# Side-chain swaps in an antibody Fv against a DUF4351 protein

The target is a DUF4351 domain-containing protein from Actinomadura fibrosa.

Target sequence: MTSPTWIASTPIGREHFALGQAEGKAEGKAEAVLRVLNTRGVHVPSNVRSRINACTDQTELDALLDRALTATTTDDLFD

Starting Fv, with heavy (HC) and light (LC) chains each numbered sequentially: VH: QVQLVQSGAEVKKPGSSVKVSCKASGYTSLRYEVHWVRQAPGQGLEWMGWIQPSRGKTQYNEKFKGRVTITADKSTSTAYMELSSLRSEDTAVYYCAREHKNTVYWGQGTTVTVSS VL: DIQMTQSPSSLSASVGDRVTITCKASQNIRKYLAWYQQKPGKAPKSLISSASRLVSGVPSRFSGSGSGTDFTLTISSLQPEDFATYFCQQEYDEPLTFGQGTKVEIK

Here is the predicted structure of the unmutated complex.
């Protein structure tokens, strides 16, 4: 198995990846994105939380988690 | 097109409860939040809370102090808002609303009148 | 809670006029502000999202601007069908809150 995702490259990412597999990949990845942002102290506006939680596209969710690792605001999560 | 259809108008006595329904038709996703917002006569809009139907997760405006309960029935694409211990100041039009494709769709509103 | 203050409370203008409505938030909400139009007896209708994004199907005479605490809705050339009350709403933090509304009357 190739590195399954960049999610597994950090302690927080690895934990949330495991939870995502138990609850379904899309739900778990969305939760991981939000937990990474919270742990990093990045404020998540209500609109953004709703948008992340509604996302089902795995490629988009992977990109969101990648960006969450370095974002300074949630504007950095989206194009 | 997404359409939200709400239950009909209600007249209630103080101290009773009301349960308003909001049925989605057209293409919708259970992962989008359903919000409840009310508007008293001649007044502005007041947010009451939301539910995400897929997970049953809710969030409430603390102003209502546990008098509001929001639920969903996934099999019928219907959300419900129940407001208990009704008072005359609860007289309002109650709306459900849901975001889809960067647009917020609103139900037609349900008038609830609380009077003796 | 984030307070949203609109001004003016009401205005009268002629067809063709440029109309400006402002909305001030009690704290920085970045771009997370929406504008709605409401006609008597009807549910609100989305006009602008994210401070400046025109909702699909809304006429181009409507525009939004601002970020942080100060926001503006502009109608560049008022039409008879624009008689309505306009509300801003912050989408930054719960409880979600709305401005008190601006009633636009056409002379």
């Amino acid at each position: 198995m190739t590195s399954p995702t960049w999610i597994a490259s950090t302690p927080i990412g690895r934990e949330h990846f495991a939870l995502g597999q138990a609850e379904g990949k899309a739900e778990g990845k969305a939760e991981a994105v939000l937990r990474v942002l919270n742990t990093r102290g990045v404020h998540v506006p209500s609109n953004v939380r709703s948008r992340i939680n509604a996302c089902t596209d795995q490629t988009e969710l992977d990109a969101l988690l990648d960006r969450a690792l370095t974002a300074t605001t949630t504007d950095d999560l989206f194009d | 097109q997404v359409q939200l259809v709400q239950s009909g108008a209600e007249v209630k006595k103080p101290g009773s409860s009301v349960k308003v329904s909001c049925k989605a038709s057209g293409y919708t996703s259970l992962r989008y939040e359903v919000h409840w917002v009310r508007q008293a006569p001649g007044q502005g809009l007041e947010w009451m809370g939301w539910i995400q139907p897929s997970r049953g997760k809710t969030q409430y405006n603390e102003k209502f102090k546990g008098r509001v309960t929001i639920t969903a029935d996934k099999s019928t694409s219907t959300a419900y808002m129940e407001l208990s211990s009704l008072r005359s100041e609860d007289t309002a039009v109650y709306y459900c609303a849901r975001e889809h494709k960067n647009t917020v769709y609103w139900g037609q509103g349900t008038t609830v009148t609380v009077s003796s | 809670d984030i307070q949203m203050t609109q001004s003016p409370s009401s205005l009268s203008a002629s067809v063709g006029d440029r109309v400006t409505i402002t909305c001030k938030a009690s704290q920085n909400i970045r771009k997370y502000l929406a504008w709605y139009q409401q006609k008597p007896g009807k549910a609100p209708k989305s006009l602008i999202s994210s401070a400046s994004r025109l909702v699909s199907g809304v006429p181009s005479r409507f525009s939004g601007s601002g970020s942080g605490t100060d926001f503006t809705l502009t109608i560049s050339s008022l039409q008879p069908e624009d008689f309505a009350t306009y509300f801003c709403q912050q989408e930054y933090d719960e409880p979600l809150t709305f401005g008190q509304g601006t009633k636009v009357e056409i002379k």

All structures and binding outcomes here are computer predictions, not measurements.

## HC Arg55 to Ile and LC Arg30 to Lys

HC Arg55 rests against target Glu27, and LC Arg30 hydrogen-bonds to target Thr74. What happens when both arginines are swapped?

Result: The modelled interface deteriorates, so the starting design remains the parent sequence, the running best. The variant has no reliable pose, and neither swap can be singled out.

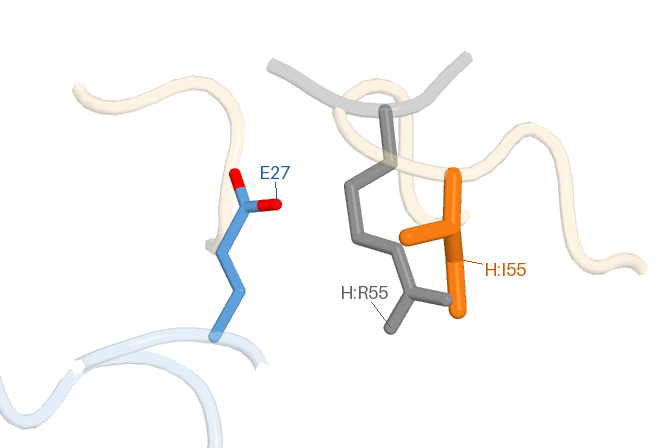
HC Arg55 to Ile near target Glu27, with the old side chain gray, the new one orange and target residues blue. Throughout, dashed lines are the polar contacts of just the one model drawn; the text counts only contacts that most of the models share.

## HC Arg31 to Phe and LC Tyr92 to Lys

HC Arg31 touches target Glu27 and bonds to the Asn53 backbone. LC Tyr92 lies against target His43 and Pro45, its backbone bonding to Ser46. Can Phe and Lys stand in?

Result: The modelled interface deteriorates sharply. With no dependable pose, the cause stays unclear.

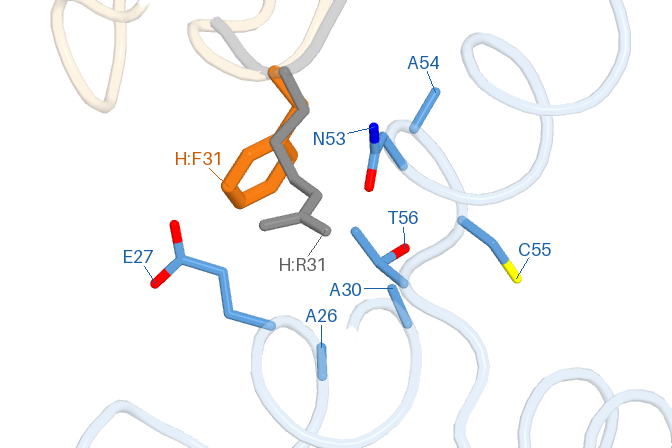
HC Arg31 to Phe, overlaid on the parent's pose near target Glu27, Asn53 and Ala54.

## LC Glu91 to Gly and LC Glu94 to Asp

LC Glu91 hydrogen-bonds to target Asn47, while LC Glu94 forms a salt bridge with target Arg49. How do smaller residues fare?

Result: The modelled interface deteriorates. Gly91 bonds only through its backbone, and LC Tyr32 loses contact with target Asn47. Asp94 keeps the salt bridge and adds a bond to target Ser46. Thinner packing or the shorter acid could be responsible.

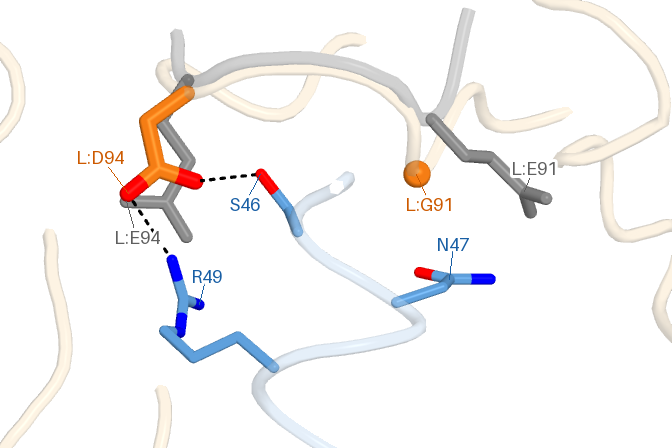
LC Glu91 to Gly and Glu94 to Asp beside target Ser46, Asn47 and Arg49.

## LC Tyr92 to His and LC Glu94 to Tyr

LC Tyr92 covers target His43 and Pro45, and LC Glu94 pairs with target Arg49. What do these two rings bring?

Result: A large deterioration of the modelled interface follows, and the pose is uncertain. Tyr cannot form the salt bridge, a plausible cost, though either swap may contribute.

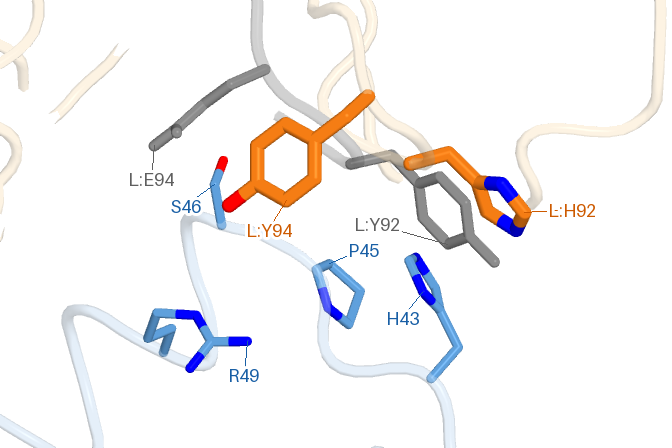
LC Tyr92 to His and Glu94 to Tyr near target His43, Pro45, Ser46 and Arg49.

## HC Trp50 to Glu and LC Asp93 to Tyr

HC Trp50 leans on target Arg49, and LC Asp93 hydrogen-bonds to target His43. What if ring and acid trade roles?

Result: The modelled interface is about the same, and the parent sequence stays. Glu50 bridges to target Arg49 and bonds to Ser46, while Tyr93 packs against target His43. Bonds to target Ser50 and Asn47 disappear, so gains and losses may cancel.

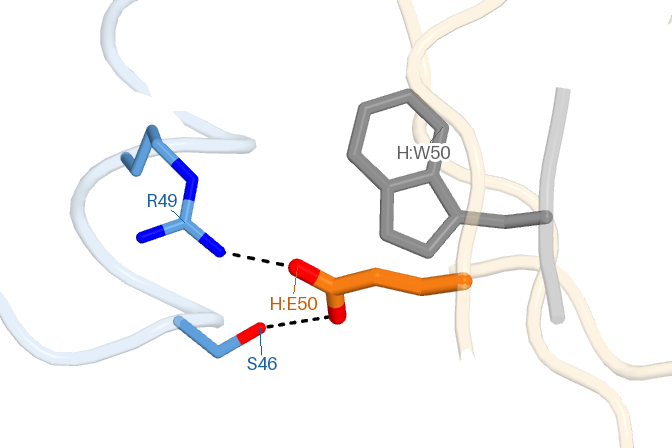
HC Trp50 to Glu beside target Ser46 and Arg49.

## LC Glu91 to Ile

LC Glu91 bonds to target Asn47 through both backbone and side chain. Does its acid matter?

Result: The modelled interface holds level. Ile packs against target Asn47 and makes a backbone bond with Ser46, suggesting that packing can replace the polar contact.

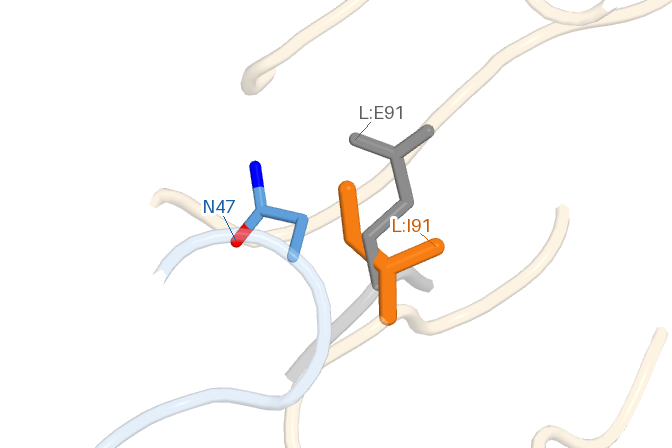
LC Glu91 to Ile against target Asn47.

## LC Ser52 to Asn

LC Ser52, in CDR-L2, has no lasting contact with the target. What does a longer polar group do?

Result: Little changes in the modelled interface. Asn also makes no stable contact, probably because it sits too far away.

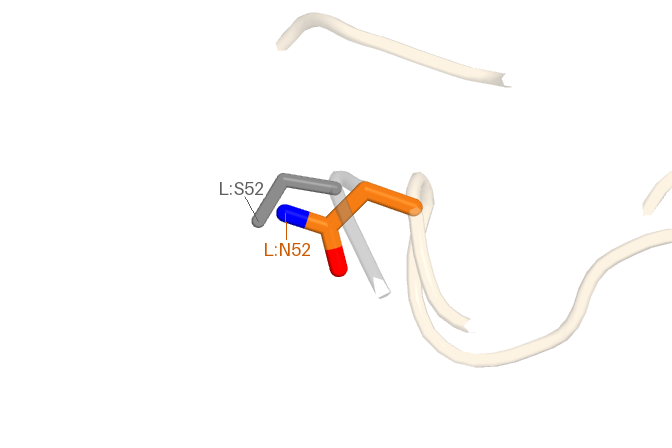
LC Ser52 to Asn, with no target residue near enough to draw.

## LC Tyr32 to Trp

LC Tyr32 packs against target Pro45, Asn47 and Val48 and hydrogen-bonds to Asp75. How does a larger ring fit?

Result: The modelled interface improves, and this variant becomes the parent sequence. Trp keeps all those contacts, and LC Arg30 now touches target Thr73 and Asp75. The broader indole probably covers the nonpolar proline and valine more fully.

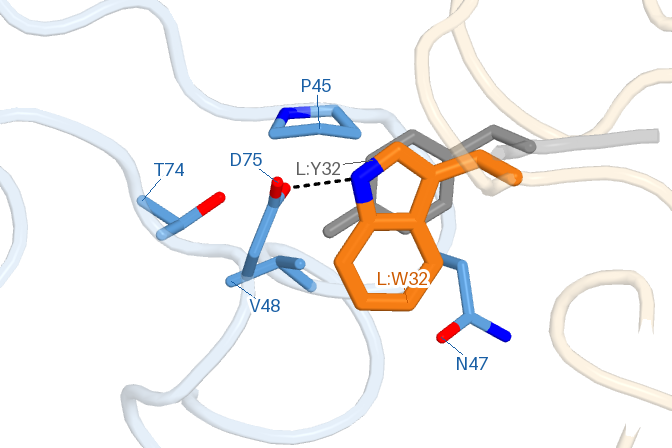
LC Tyr32 to Trp among target Pro45, Asn47, Val48, Thr74 and Asp75.

## LC Tyr92 to Val

LC Tyr92 touches target His43 and Pro45 and shares a backbone bond with Ser46. Is the ring needed?

Result: The modelled interface is essentially unchanged. Val gives up target His43 but keeps Pro45 and the backbone bond, so a small nonpolar group seems sufficient.

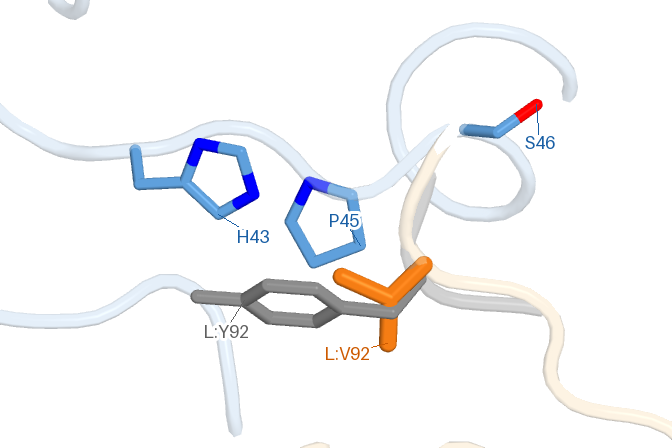
LC Tyr92 to Val near target His43, Pro45 and Ser46.

## LC Leu96 to Asp

LC Leu96, in CDR-L3, only grazes target Ser46. What comes of an acid here?

Result: An improved modelled interface makes this the new parent sequence. Asp hydrogen-bonds to target Ser46, at the start of a helix, and likely suits that polar spot better than Leu. HC Arg31 and Gln52 also gain contacts with target Asn53.

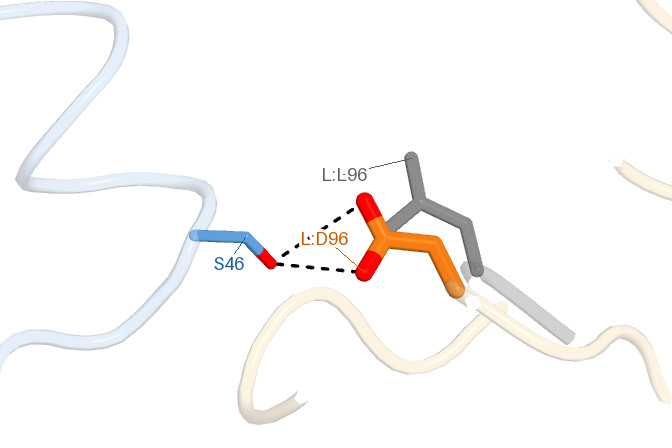
LC Leu96 to Asp beside target Ser46.

## HC Tyr32 to Phe

HC Tyr32 rests on target Ala54. What is its hydroxyl worth?

Result: The modelled interface stays much as it is. Phe keeps target Ala54 and adds Thr56, while neighbouring contacts with target Asn53 thin out. The hydroxyl appears dispensable.

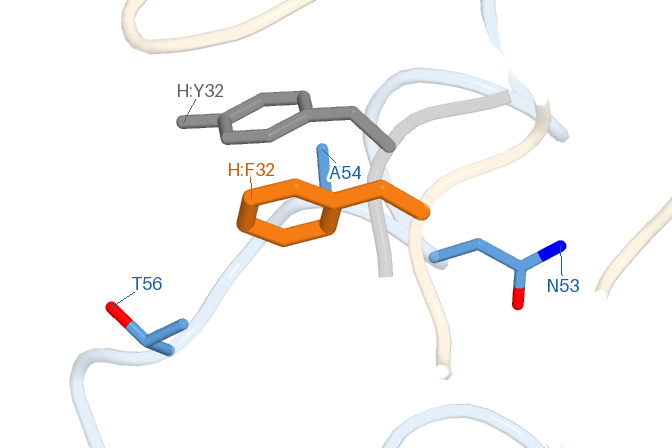
HC Tyr32 to Phe near target Asn53, Ala54 and Thr56.

## LC Glu94 to His

LC Glu94 touches target Ser46 and bridges to Arg49. Can His take over?

Result: The modelled interface deteriorates greatly. His still touches target Ser46, but the salt bridge is gone. This lone swap suggests that the charge pair matters, and the lost bridge may also explain the drop with Tyr94.

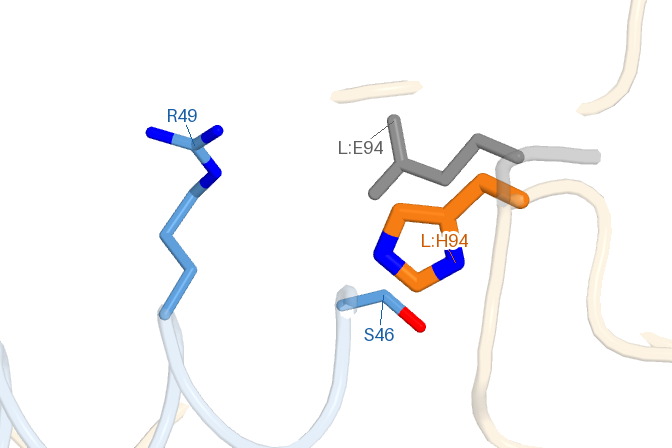
LC Glu94 to His beside target Ser46 and Arg49.

## HC Asn102 to Gln

HC Asn102, in CDR-H3, just brushes target Arg51. Does extra length count?

Result: There is no real shift in the modelled interface. Gln stays equally marginal, apparently finding no new partner.

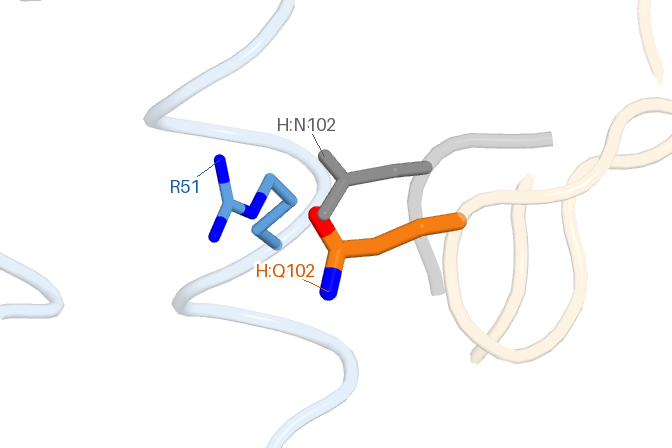
HC Asn102 to Gln near target Arg51.

## HC Arg31 to Ser

HC Arg31 now touches target Glu23, Glu27, Asn53 and Ala54 and bonds to the backbones of Asn53 and Cys55. How does a short side chain compare?

Result: The modelled interface remains comparable, although Ser keeps only the bond to target Asn53. Arginine's many contacts may add little overall, perhaps because holding a flexible side chain still has a cost.

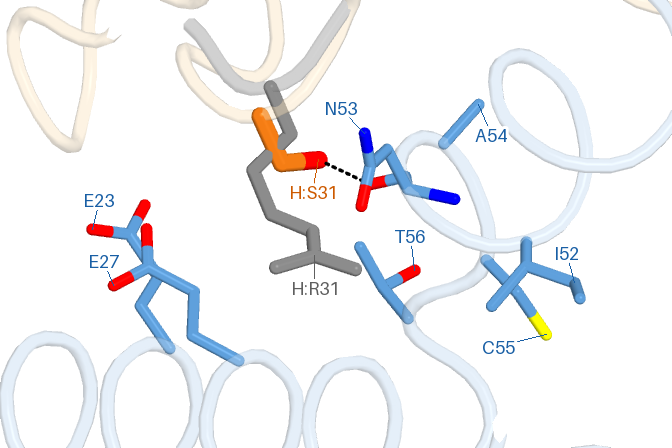
HC Arg31 to Ser near target Glu23, Glu27, Asn53, Ala54 and Cys55.

## HC Tyr32 to Arg and LC Tyr92 to Asp

HC Tyr32 contacts target Ala54, and LC Tyr92 contacts target His43, Pro45 and Ser46. What do charges do at these sites?

Result: The modelled interface deteriorates steeply. Arg32 bonds to target Ser50 and Asp92 to target His43, but position 92 no longer packs on target Pro45. Val keeps that contact, so its loss is a suspect, as is crowding by Arg32.

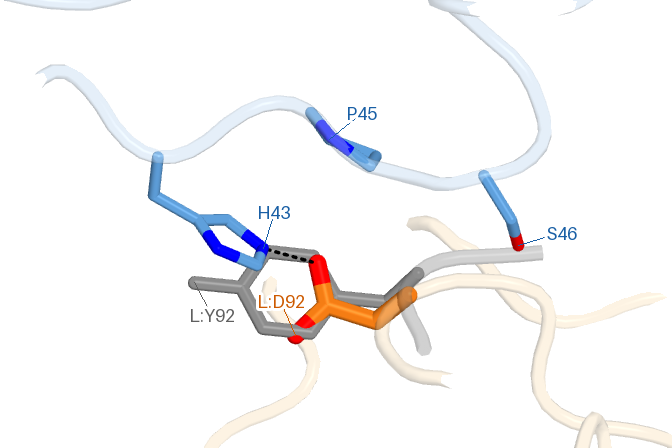
LC Tyr92 to Asp near target His43, Pro45 and Ser46.

## LC Trp32 to Gln

LC Trp32 spans target Pro45, Asn47 and Val48. Can an amide serve there?

Result: The deterioration in the modelled interface is large. Gln touches target Pro45 and bonds to Asn47 but loses Val48, and LC Arg30's packing also fades. The order Trp, Tyr, Gln suggests that this patch rewards broad aromatic cover.

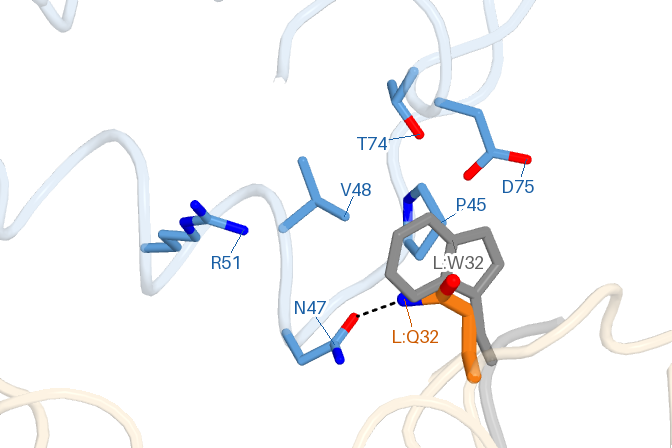
LC Trp32 to Gln among target Pro45, Asn47, Val48 and Asp75.

## HC Tyr32 to Ala and HC Glu99 to Leu

HC Tyr32 sits on target Ala54, while HC Glu99 scarcely reaches target Ser50 and Arg51. How does a nonpolar pair perform?

Result: The modelled interface improves, and both swaps enter the parent sequence. Ala32 still touches target Ala54, and Leu99 packs along the helix at target Ser50, Arg51 and Ala54. Ala may make room for Leu, but neither is tested alone.

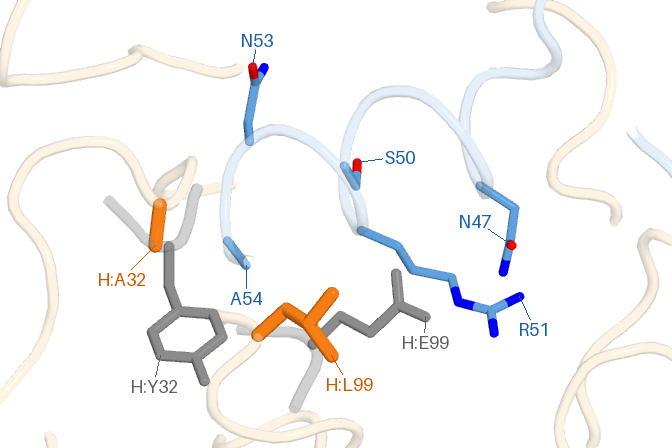
HC Glu99 to Leu and Tyr32 to Ala beside target Ser50, Arg51 and Ala54.

## LC Ser50 to Tyr

LC Ser50 lies at the fringe of target Asn47 and Arg51. What does added bulk do?

Result: The modelled interface deteriorates, so the parent sequence stands. Tyr contacts target Asp75, and LC Arg53 bridges to target Asp79. However, LC Lys31 loses target Asp75 and HC Leu99 loses target Ala54, so the ring may disturb more useful contacts.

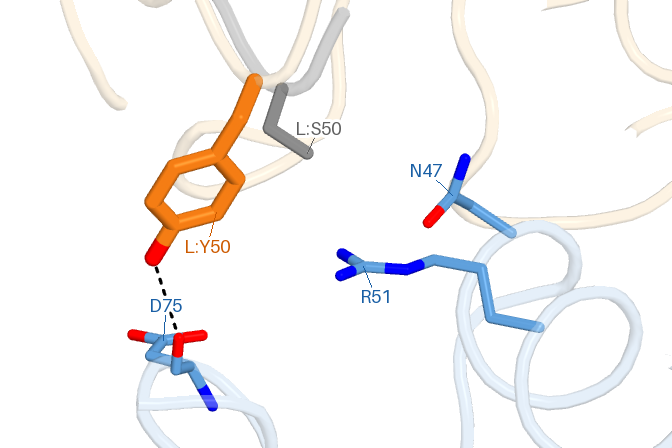
LC Ser50 to Tyr near target Asn47, Arg51 and Asp75.

## The final design

The best design carries LC Tyr32 to Trp, LC Leu96 to Asp, HC Tyr32 to Ala and HC Glu99 to Leu. Its modelled interface improves greatly on the start and is confidently predicted.

Final sequence: VH: QVQLVQSGAEVKKPGSSVKVSCKASGYTSLRAEVHWVRQAPGQGLEWMGWIQPSRGKTQYNEKFKGRVTITADKSTSTAYMELSSLRSEDTAVYYCARLHKNTVYWGQGTTVTVSS VL: DIQMTQSPSSLSASVGDRVTITCKASQNIRKWLAWYQQKPGKAPKSLISSASRLVSGVPSRFSGSGSGTDFTLTISSLQPEDFATYFCQQEYDEPDTFGQGTKVEIK

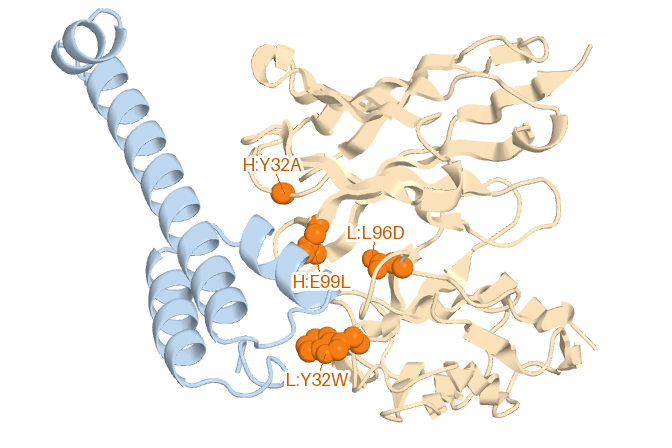
The final complex, with the target pale blue, the binder pale orange and the changed side chains as orange spheres.

## What this target wants

The predictions favor a binder centred on the target helix from Ser46 to Ala54 and the loop just before it. The clearest preferences are Trp at LC 32 over target Pro45, Asn47 and Val48, Glu at LC 94 facing target Arg49, and Asp at LC 96 bonding to target Ser46. Further along the helix, they favor Leu at HC 99 together with Ala at HC 32.

LC 91 and 92 supply backbone bonds and tolerate some variety: Glu or Ile at 91, and Tyr or Val at 92. In the final model, HC Glu33 also pairs with target Arg49, HC Arg55 with target Glu27 and Glu31, and LC Arg30 with target Asp75, though no variant isolates their worth.

The predictions argue against removing the acid at LC 94, replacing the ring at LC 32 with Gln, or putting a bulky ring at LC 50. Lys, His and Asp at LC 92 also merit caution, although each appears only alongside another swap.